# Shaping a nanobody against hypoxic response protein 1

A valine on a strand, with its backbone open to hydrogen bonding, marked this site on archaeal hypoxic response protein 1. Beside it lay a helix carrying several acidic side chains. All structures and binding effects described here were computed, and however reasonable they look, none was measured.

Target sequence: MSGGLARLVKDVMTREVLAVSPSTSVYRTAILMAERGVGSCVILSDEKLVGIVTERDFVRRVLAKGLPPRRTRVEKIMTSPVTVIGENATLEEAIEVMADQNVKRLVVVGDSGVTGIISVSDLIKVMGKTEADLSRLPRIFLARETER

Starting nanobody: EVQLLESGGGLVQPGGSLRLSCAASGRTSSVKEMGWFRQAPGKGREFVATITWIGGLTYYGDSVKGRFTISRDNSKNTAYLQMNSLRAEDTAVYYCAAGRRYTYGTLMNGRADYWGQGTQVTVSS

Structure prediction before any mutation:
């Protein structure tokens, strides 16, 4: 019974993780994200996680700032350092980290590096399937997601 | 404010084992990651191991992988470093460190919010 047992981050996370180098332009990064249908992208330097960007970051840090997308490197507008969680953590632990760190996404790491991304949206989809699951979500997450 | 108190250091023969403890006190709810660094005489501070408070995600320095194990007991606000197969090059002052965030690379690169006073580990050959 999924509602009565702890579920792990690796069971819910998005496994498709787009990665680019720090020197990749915002323009090229946006094209790759659109082609892959993803809302976020990690930045790896020599296979080490150094940052993350989201579609919202492009609006807030590129378009709203008037930066030229073709000449702006993603490292200039990425979020760094990146908030992470282990793939074997529970969903409740992921929620706690998101609330404590005030982030909507966590990069999931395993033995071999980045293994996924888990978001508030992923959690709401899983937790919103039963009333018991919904009662465990922090009210701040529910208010933001349901009010849109 | 957070205070970190190390214990468990001492003198040990090569191949031996020690267990270090680091107890956090004060505003312990702010502690999100704990770890260990070490400094040998005349050398820079070296990353040893870290563990996240929630989720238990661990990282180890290359020189200690497979020999050292970091763990934590959240109810006691304490992190532990089990050091096995000790070698002369492990001789150092071991410092407990703590951070307020779950961010990749922050604590392991020495960007700690809190530091202990250190405990001496001596491996006599």
């Amino acid at each position: 019974m999924s509602g009565g047992l702890a579920r792990l981050v690796k069971d819910v996370m998005t496994r498709e993780v787009l990665a680019v180098s720090p020197s990749t332009s915002v323009y090229r990064t946006a094209i790759l994200m659109a082609e892959r249908g993803v809302g976020s992208c990690v930045i790896l330097s020599d296979e080490k996680l150094v940052g993350i960007v989201t579609e919202r970051d492009f609006v807030r840090r590129v378009l709203a700032k008037g930066l030229p997308p073709r000449r702006t490197r993603v490292e200039k507008i990425m979020t760094s350092p990146v908030t992470v969680i282990g793939e074997n953590a529970t969903l409740e632990e992921a929620i706690e980290v998101m609330a404590d760190q005030n982030v909507k996404r966590l990069v999931v790491v395993g033995d071999s590096g980045v293994t996924g991304i888990i978001s508030v949206s992923d959690l709401i989809k899983v937790m919103g399937k039963t009333e018991a699951d919904l009662s465990r979500l922090p009210r701040i997450f529910l208010a933001r997601e349901t009010e849109r | 404010e957070v205070q970190l108190l190390e214990s468990g250091g001492g003198l040990v023969q090569p191949g031996g084992s020690l267990r270090l403890s680091c107890a956090a006190s004060g505003r312990t709810s702010s502690v999100k990651e704990m770890g260990w660094f070490r400094q040998a005489p005349g050398k820079g501070r070296e990353f040893v191991a870290t563990i996240t408070w929630i989720g238990g995600l661990t990282y180890y320095g290359d020189s200690v992988k497979g020999r050292f194990t970091i763990s934590r007991d959240n109810s006691k606000n304490t992190a532990y470093l089990q050091m096995n197969s000790l070698r002369a090059e492990d001789t150092a002052v071991y410092y407990c460190a703590a951070g307020r965030r779950y961010t990749y690379g922050t604590l392991m690169n020495g960007r700690a919010d809190y530091w202990g006073q250190g405990t001496q580990v001596t491996v006599s050959s």

Numbering runs sequentially along each chain and follows no antibody scheme.

That valine was the target's Val84, whose backbone paired with Tyr102 in the binder's CDR3, next to Thr103 and Tyr104. In CDR2, Ile54 rested on the helix, and Leu57 lay against the target's Gly86 and Val109. Lys32 in CDR1 formed a salt bridge with the target's Asp100. Every substitution below was made in the binder and judged against the running best, initially this design.

## Trial 1

Arginine in place of both Gly55 and Tyr102 was predicted to be severely damaging. Gly55 had grazed the target's Ala89 and Glu93, while Tyr102 had packed on Val97 and Gln101. The variant had no reliable pose, and either arginine could have been responsible.

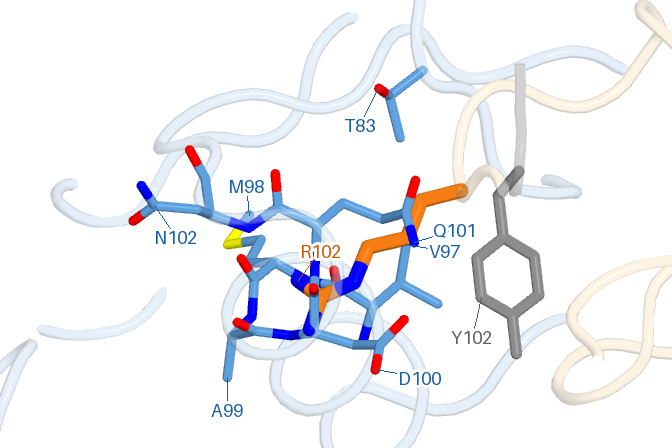
Arginine in place of Tyr102, laid onto the earlier pose near the target's Val97 and Gln101, with the old side chain gray, the new one orange and target residues blue. Dashes in these pictures mark polar contacts in a single prediction; the text follows the consensus of the predictions, so the two can differ.

## Trial 2

Serine in place of Leu57, with glutamate in place of Arg101, was also predicted to be very damaging. No convincing complex emerged. Arg101 had only brushed the target's Gln101, so losing leucine's nonpolar contact with Gly86 and Val109 was a plausible cause, though an added negative charge near the acidic helix may also have hurt.

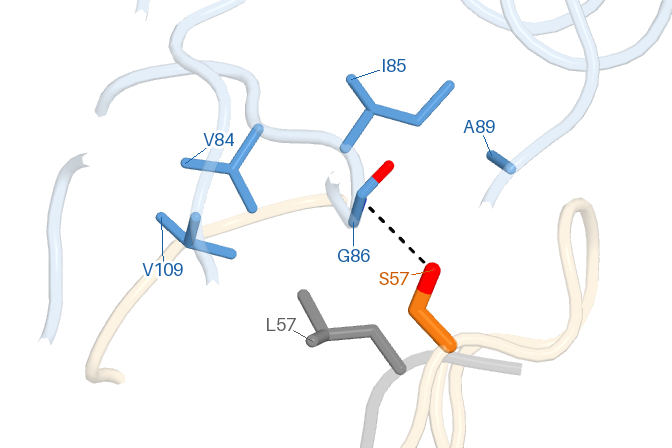
Serine in place of Leu57, near the target's Gly86 and Val109.

## Trial 3

Leucine in place of Tyr102 and glycine in place of Thr103 were predicted to be tolerated, with little net change. Leucine kept the packing on the target's Val97 but lost the hydrogen bonds to Val84 and Gln101, and glycine only skimmed Pro81 and Val82. The contacts did not explain why this cost so little, but neither original side chain appeared indispensable. The running best stayed the same.

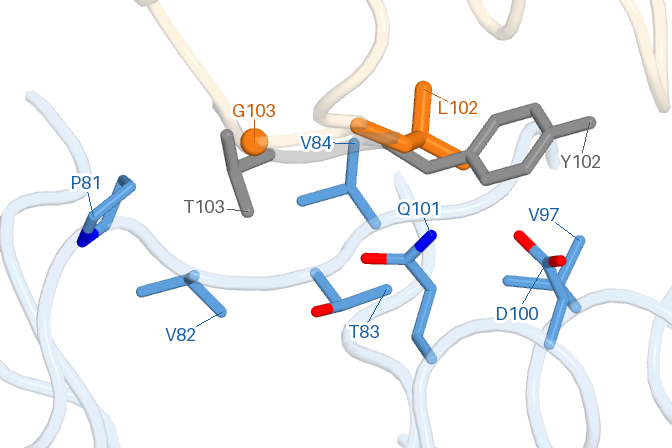
Leucine in place of Tyr102 and glycine in place of Thr103, near the target's Pro81, Val82 and Val97.

## Trial 4

Alanine in place of Gly99 was predicted to be damaging. The glycine had no consistent target contact, yet the variant's pose became uncertain. Perhaps CDR3 needed glycine's flexibility or small size to hold its shape.

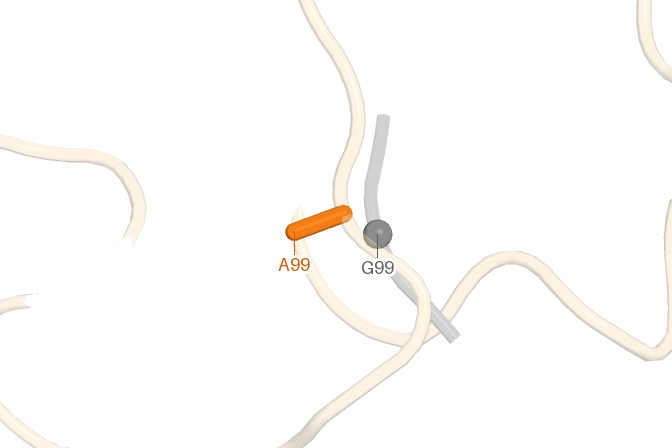
Alanine in place of Gly99, with no target residue close enough to draw.

## Trial 5

Arginine in place of Ile54, with asparagine in place of Arg111, was predicted to be advantageous, and the pair became the running best. Isoleucine had packed on the target's Glu93, Glu96 and Val97. Arginine kept Glu93, gave up Val97 and formed a salt bridge with Glu96, while the backbone of neighboring Gly55 gained a hydrogen bond to Glu93.

Position 111 had no steady contact before or after. Charge pairing with the helix was therefore the likelier explanation, although neither substitution was tested alone.

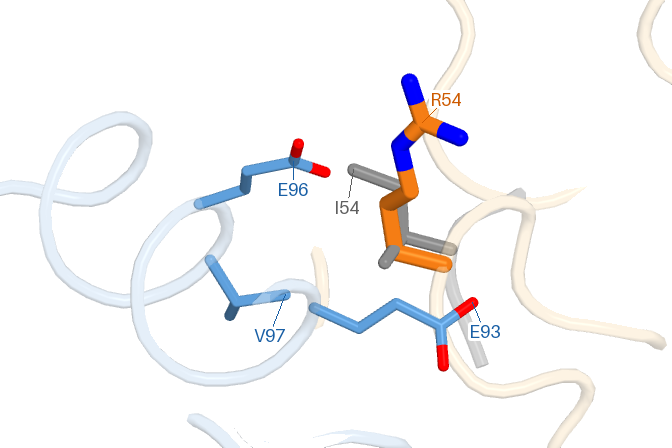
Arginine in place of Ile54, beside the target's Glu93, Glu96 and Val97.

## Trial 6

With valine in place of Lys32, the predicted effect was severely damaging. Lysine had lain against the target's Asp100 and formed a salt bridge with it. A short, uncharged valine could not supply that pairing, which probably explained why no dependable pose remained.

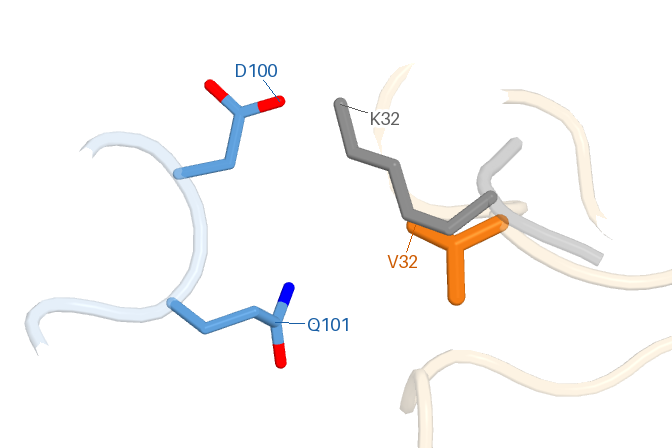
Valine in place of Lys32, near the target's Asp100 and Gln101.

## Trial 7

Methionine in place of Thr52 was predicted to be advantageous and was carried forward. Threonine had made no lasting contact, whereas methionine just reached the target's Val84. The binder's Leu57 also gained packing on Val84 and Ile85, suggesting that the longer nonpolar side chain helped CDR2 settle against the strand.

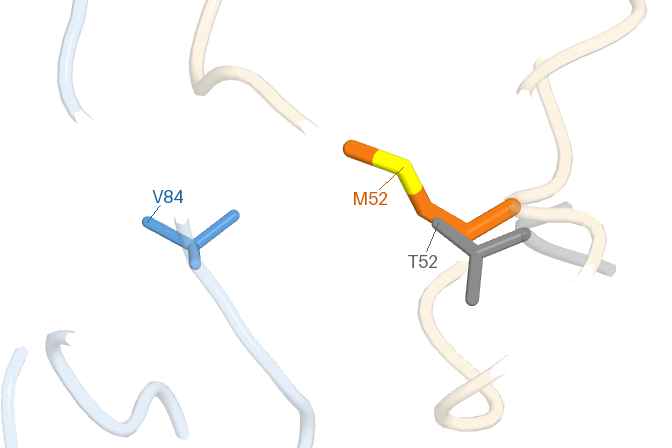
Methionine in place of Thr52, near the target's Val84.

## Trial 8

Asparagine in place of Leu57 and valine in place of Tyr102 were together predicted to be highly damaging. The variant could not be placed with confidence. Asparagine brought a polar amide to leucine's largely nonpolar patch of Val84, Ile85, Gly86 and Val109. Valine may also have been too short to reach the target's Val97, as tyrosine and leucine had.

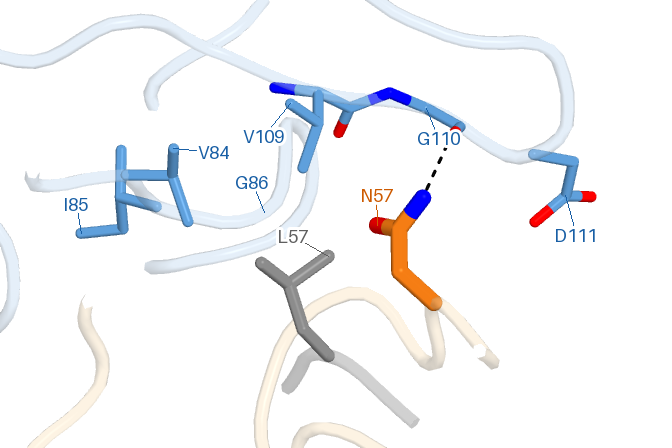
Asparagine in place of Leu57, near the target's Val84, Ile85, Gly86 and Val109.

## Trial 9

Phenylalanine in place of Gly55, with serine in place of Thr106, was predicted to be severely damaging. No trustworthy pose was found. Gly55 had hydrogen bonded through its backbone to the target's Gly86 and Glu93, an approach that probably left no room for a ring. Thr106 had only grazed Pro81, making it the weaker suspect.

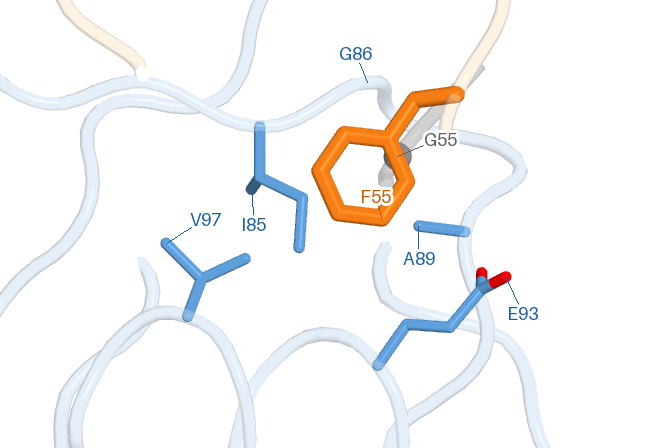
Phenylalanine in place of Gly55, near the target's Gly86, Ala89 and Glu93.

## Trial 10

The prediction for valine in place of Gly55 and isoleucine in place of Leu57 was again very damaging. The pose was unresolved. Both new side chains branch close to the backbone and could have crowded CDR2 where it had met the target's Gly86, but their effects could not be separated.

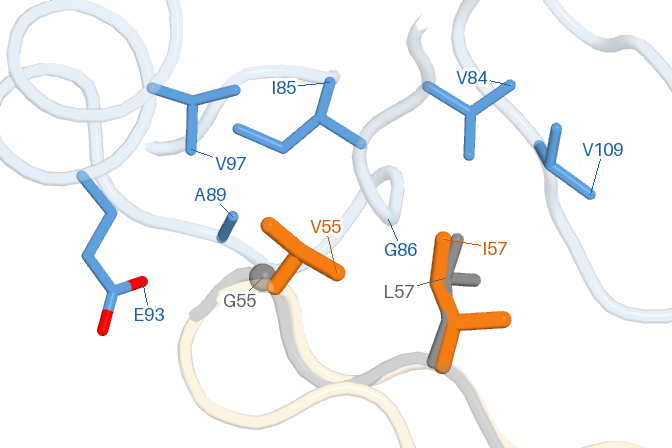
Isoleucine in place of Leu57 and valine in place of Gly55, near the target's Gly86, Glu93 and Val109.

## Trial 11

Lysine in place of Arg54 and phenylalanine in place of Tyr59 were predicted to be advantageous, giving a new running best. Lysine preserved the salt bridge with the target's Glu96 and added packing on Val97. Phenylalanine, lacking tyrosine's hydroxyl, packed on Val109 where there had been only a glancing touch. Either gain in nonpolar contact, or both, could have helped.

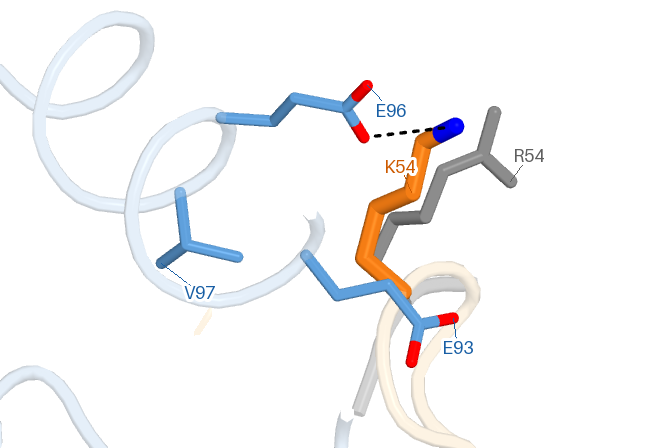
Lysine in place of Arg54, beside the target's Glu93, Glu96 and Val97.

## Trial 12

Leucine in place of both Gly55 and Thr103 was predicted to be severely damaging. Glycine's backbone had bonded to the target's Glu93, and threonine had packed on Pro81 and Val82. Added bulk at either spot might explain the lack of a credible pose.

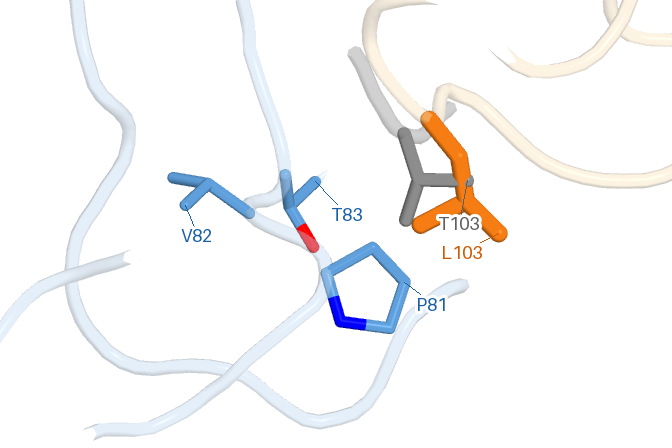
Leucine in place of Thr103, near the target's Pro81, Val82 and Thr83.

## Trial 13

On its own, arginine in place of Gly55 was predicted to be severely damaging. The pose that had bonded Gly55's backbone to the target's Glu93 was no longer supported, despite the favorable charge. This isolated position 55 and suggested, in line with every other variant there, that the tight space or the loop's geometry called for glycine.

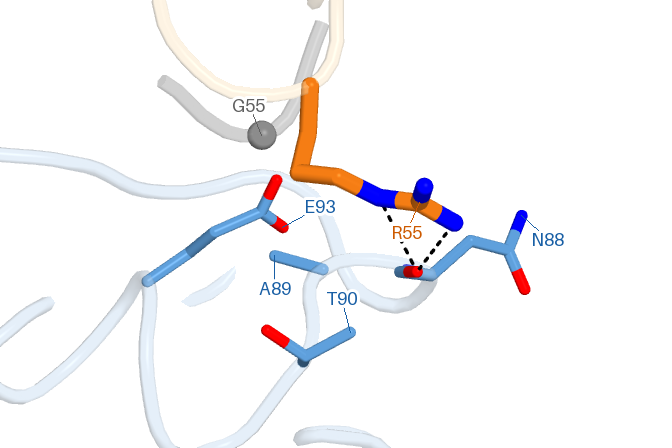
Arginine in place of Gly55, near the target's Ala89, Thr90 and Glu93.

## Trial 14

Histidine in place of Arg101, with phenylalanine in place of Tyr104, was predicted to be damaging. Histidine still brushed the target's Gln101, and phenylalanine kept both the packing on Leu49 and Val84 and the backbone hydrogen bond with Val82. These unchanged contacts did not account for the decline.

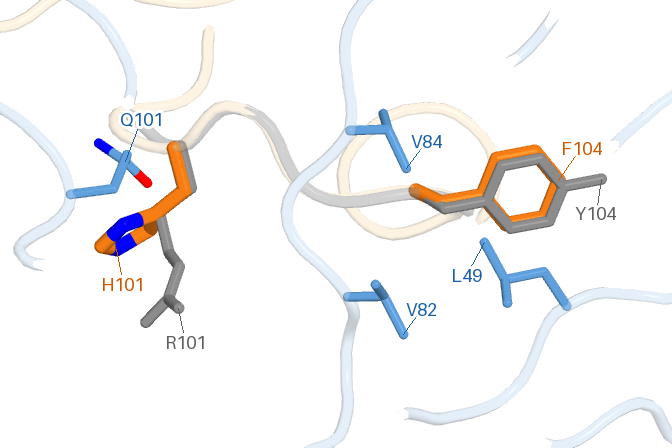
Phenylalanine in place of Tyr104 and histidine in place of Arg101, near the target's Leu49, Val82, Val84 and Gln101.

## Trial 15

Methionine in place of Leu57 and tryptophan in place of Tyr102 were predicted to be highly damaging. No well-defined complex resulted. Methionine may have fitted poorly against the target's Gly86 and Val109, or tryptophan may have been too large beside Val97 and Gln101.

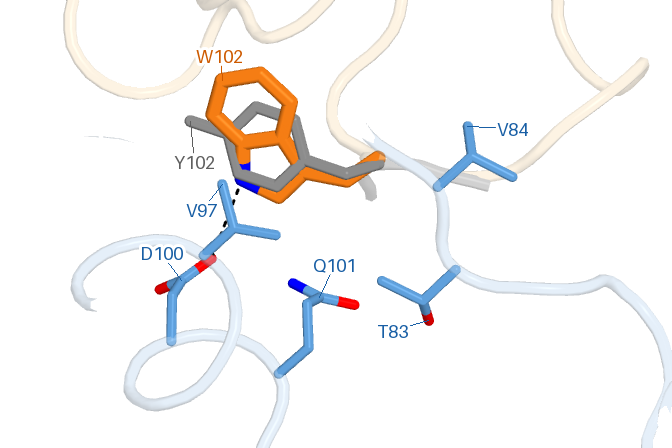
Tryptophan in place of Tyr102, near the target's Val84, Val97 and Gln101.

## What the predictions favored

The best design overall came from trial 11 and carried Met52, Lys54, Phe59 and Asn111. It had a confidently modelled interface and was predicted to be far better than the start.

Final nanobody: EVQLLESGGGLVQPGGSLRLSCAASGRTSSVKEMGWFRQAPGKGREFVATIMWKGGLTFYGDSVKGRFTISRDNSKNTAYLQMNSLRAEDTAVYYCAAGRRYTYGTLMNGNADYWGQGTQVTVSS

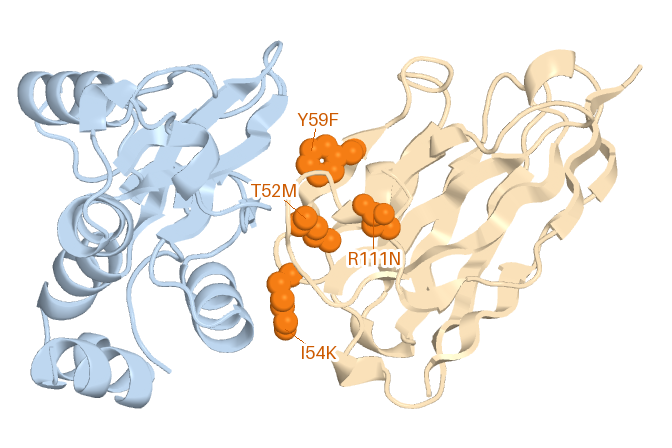
The final complex, with the target pale blue, the binder pale orange and side chains differing from the start as orange spheres.

Along the target's helix, the predictions favored positive charges: Lys32 facing Asp100, and Lys54 reaching Glu96 while lying across Val97. Along the strands they favored nonpolar side chains, with Met52 on Val84, Leu57 on Gly86 and Val109, and Phe59 on Val109. In CDR3, Tyr102 and Tyr104 paired their backbones with the target's Val84 and Val82 and covered Val97 and Leu49, although leucine at 102 with glycine at 103 was tolerated.

The clearest things to avoid were losing Lys32 and replacing Gly55, whose backbone bonded to the target's Glu93. Gly99 was also best left alone. Every variant that replaced Leu57 fared badly, but each carried a second substitution, so the case for keeping that leucine was less direct.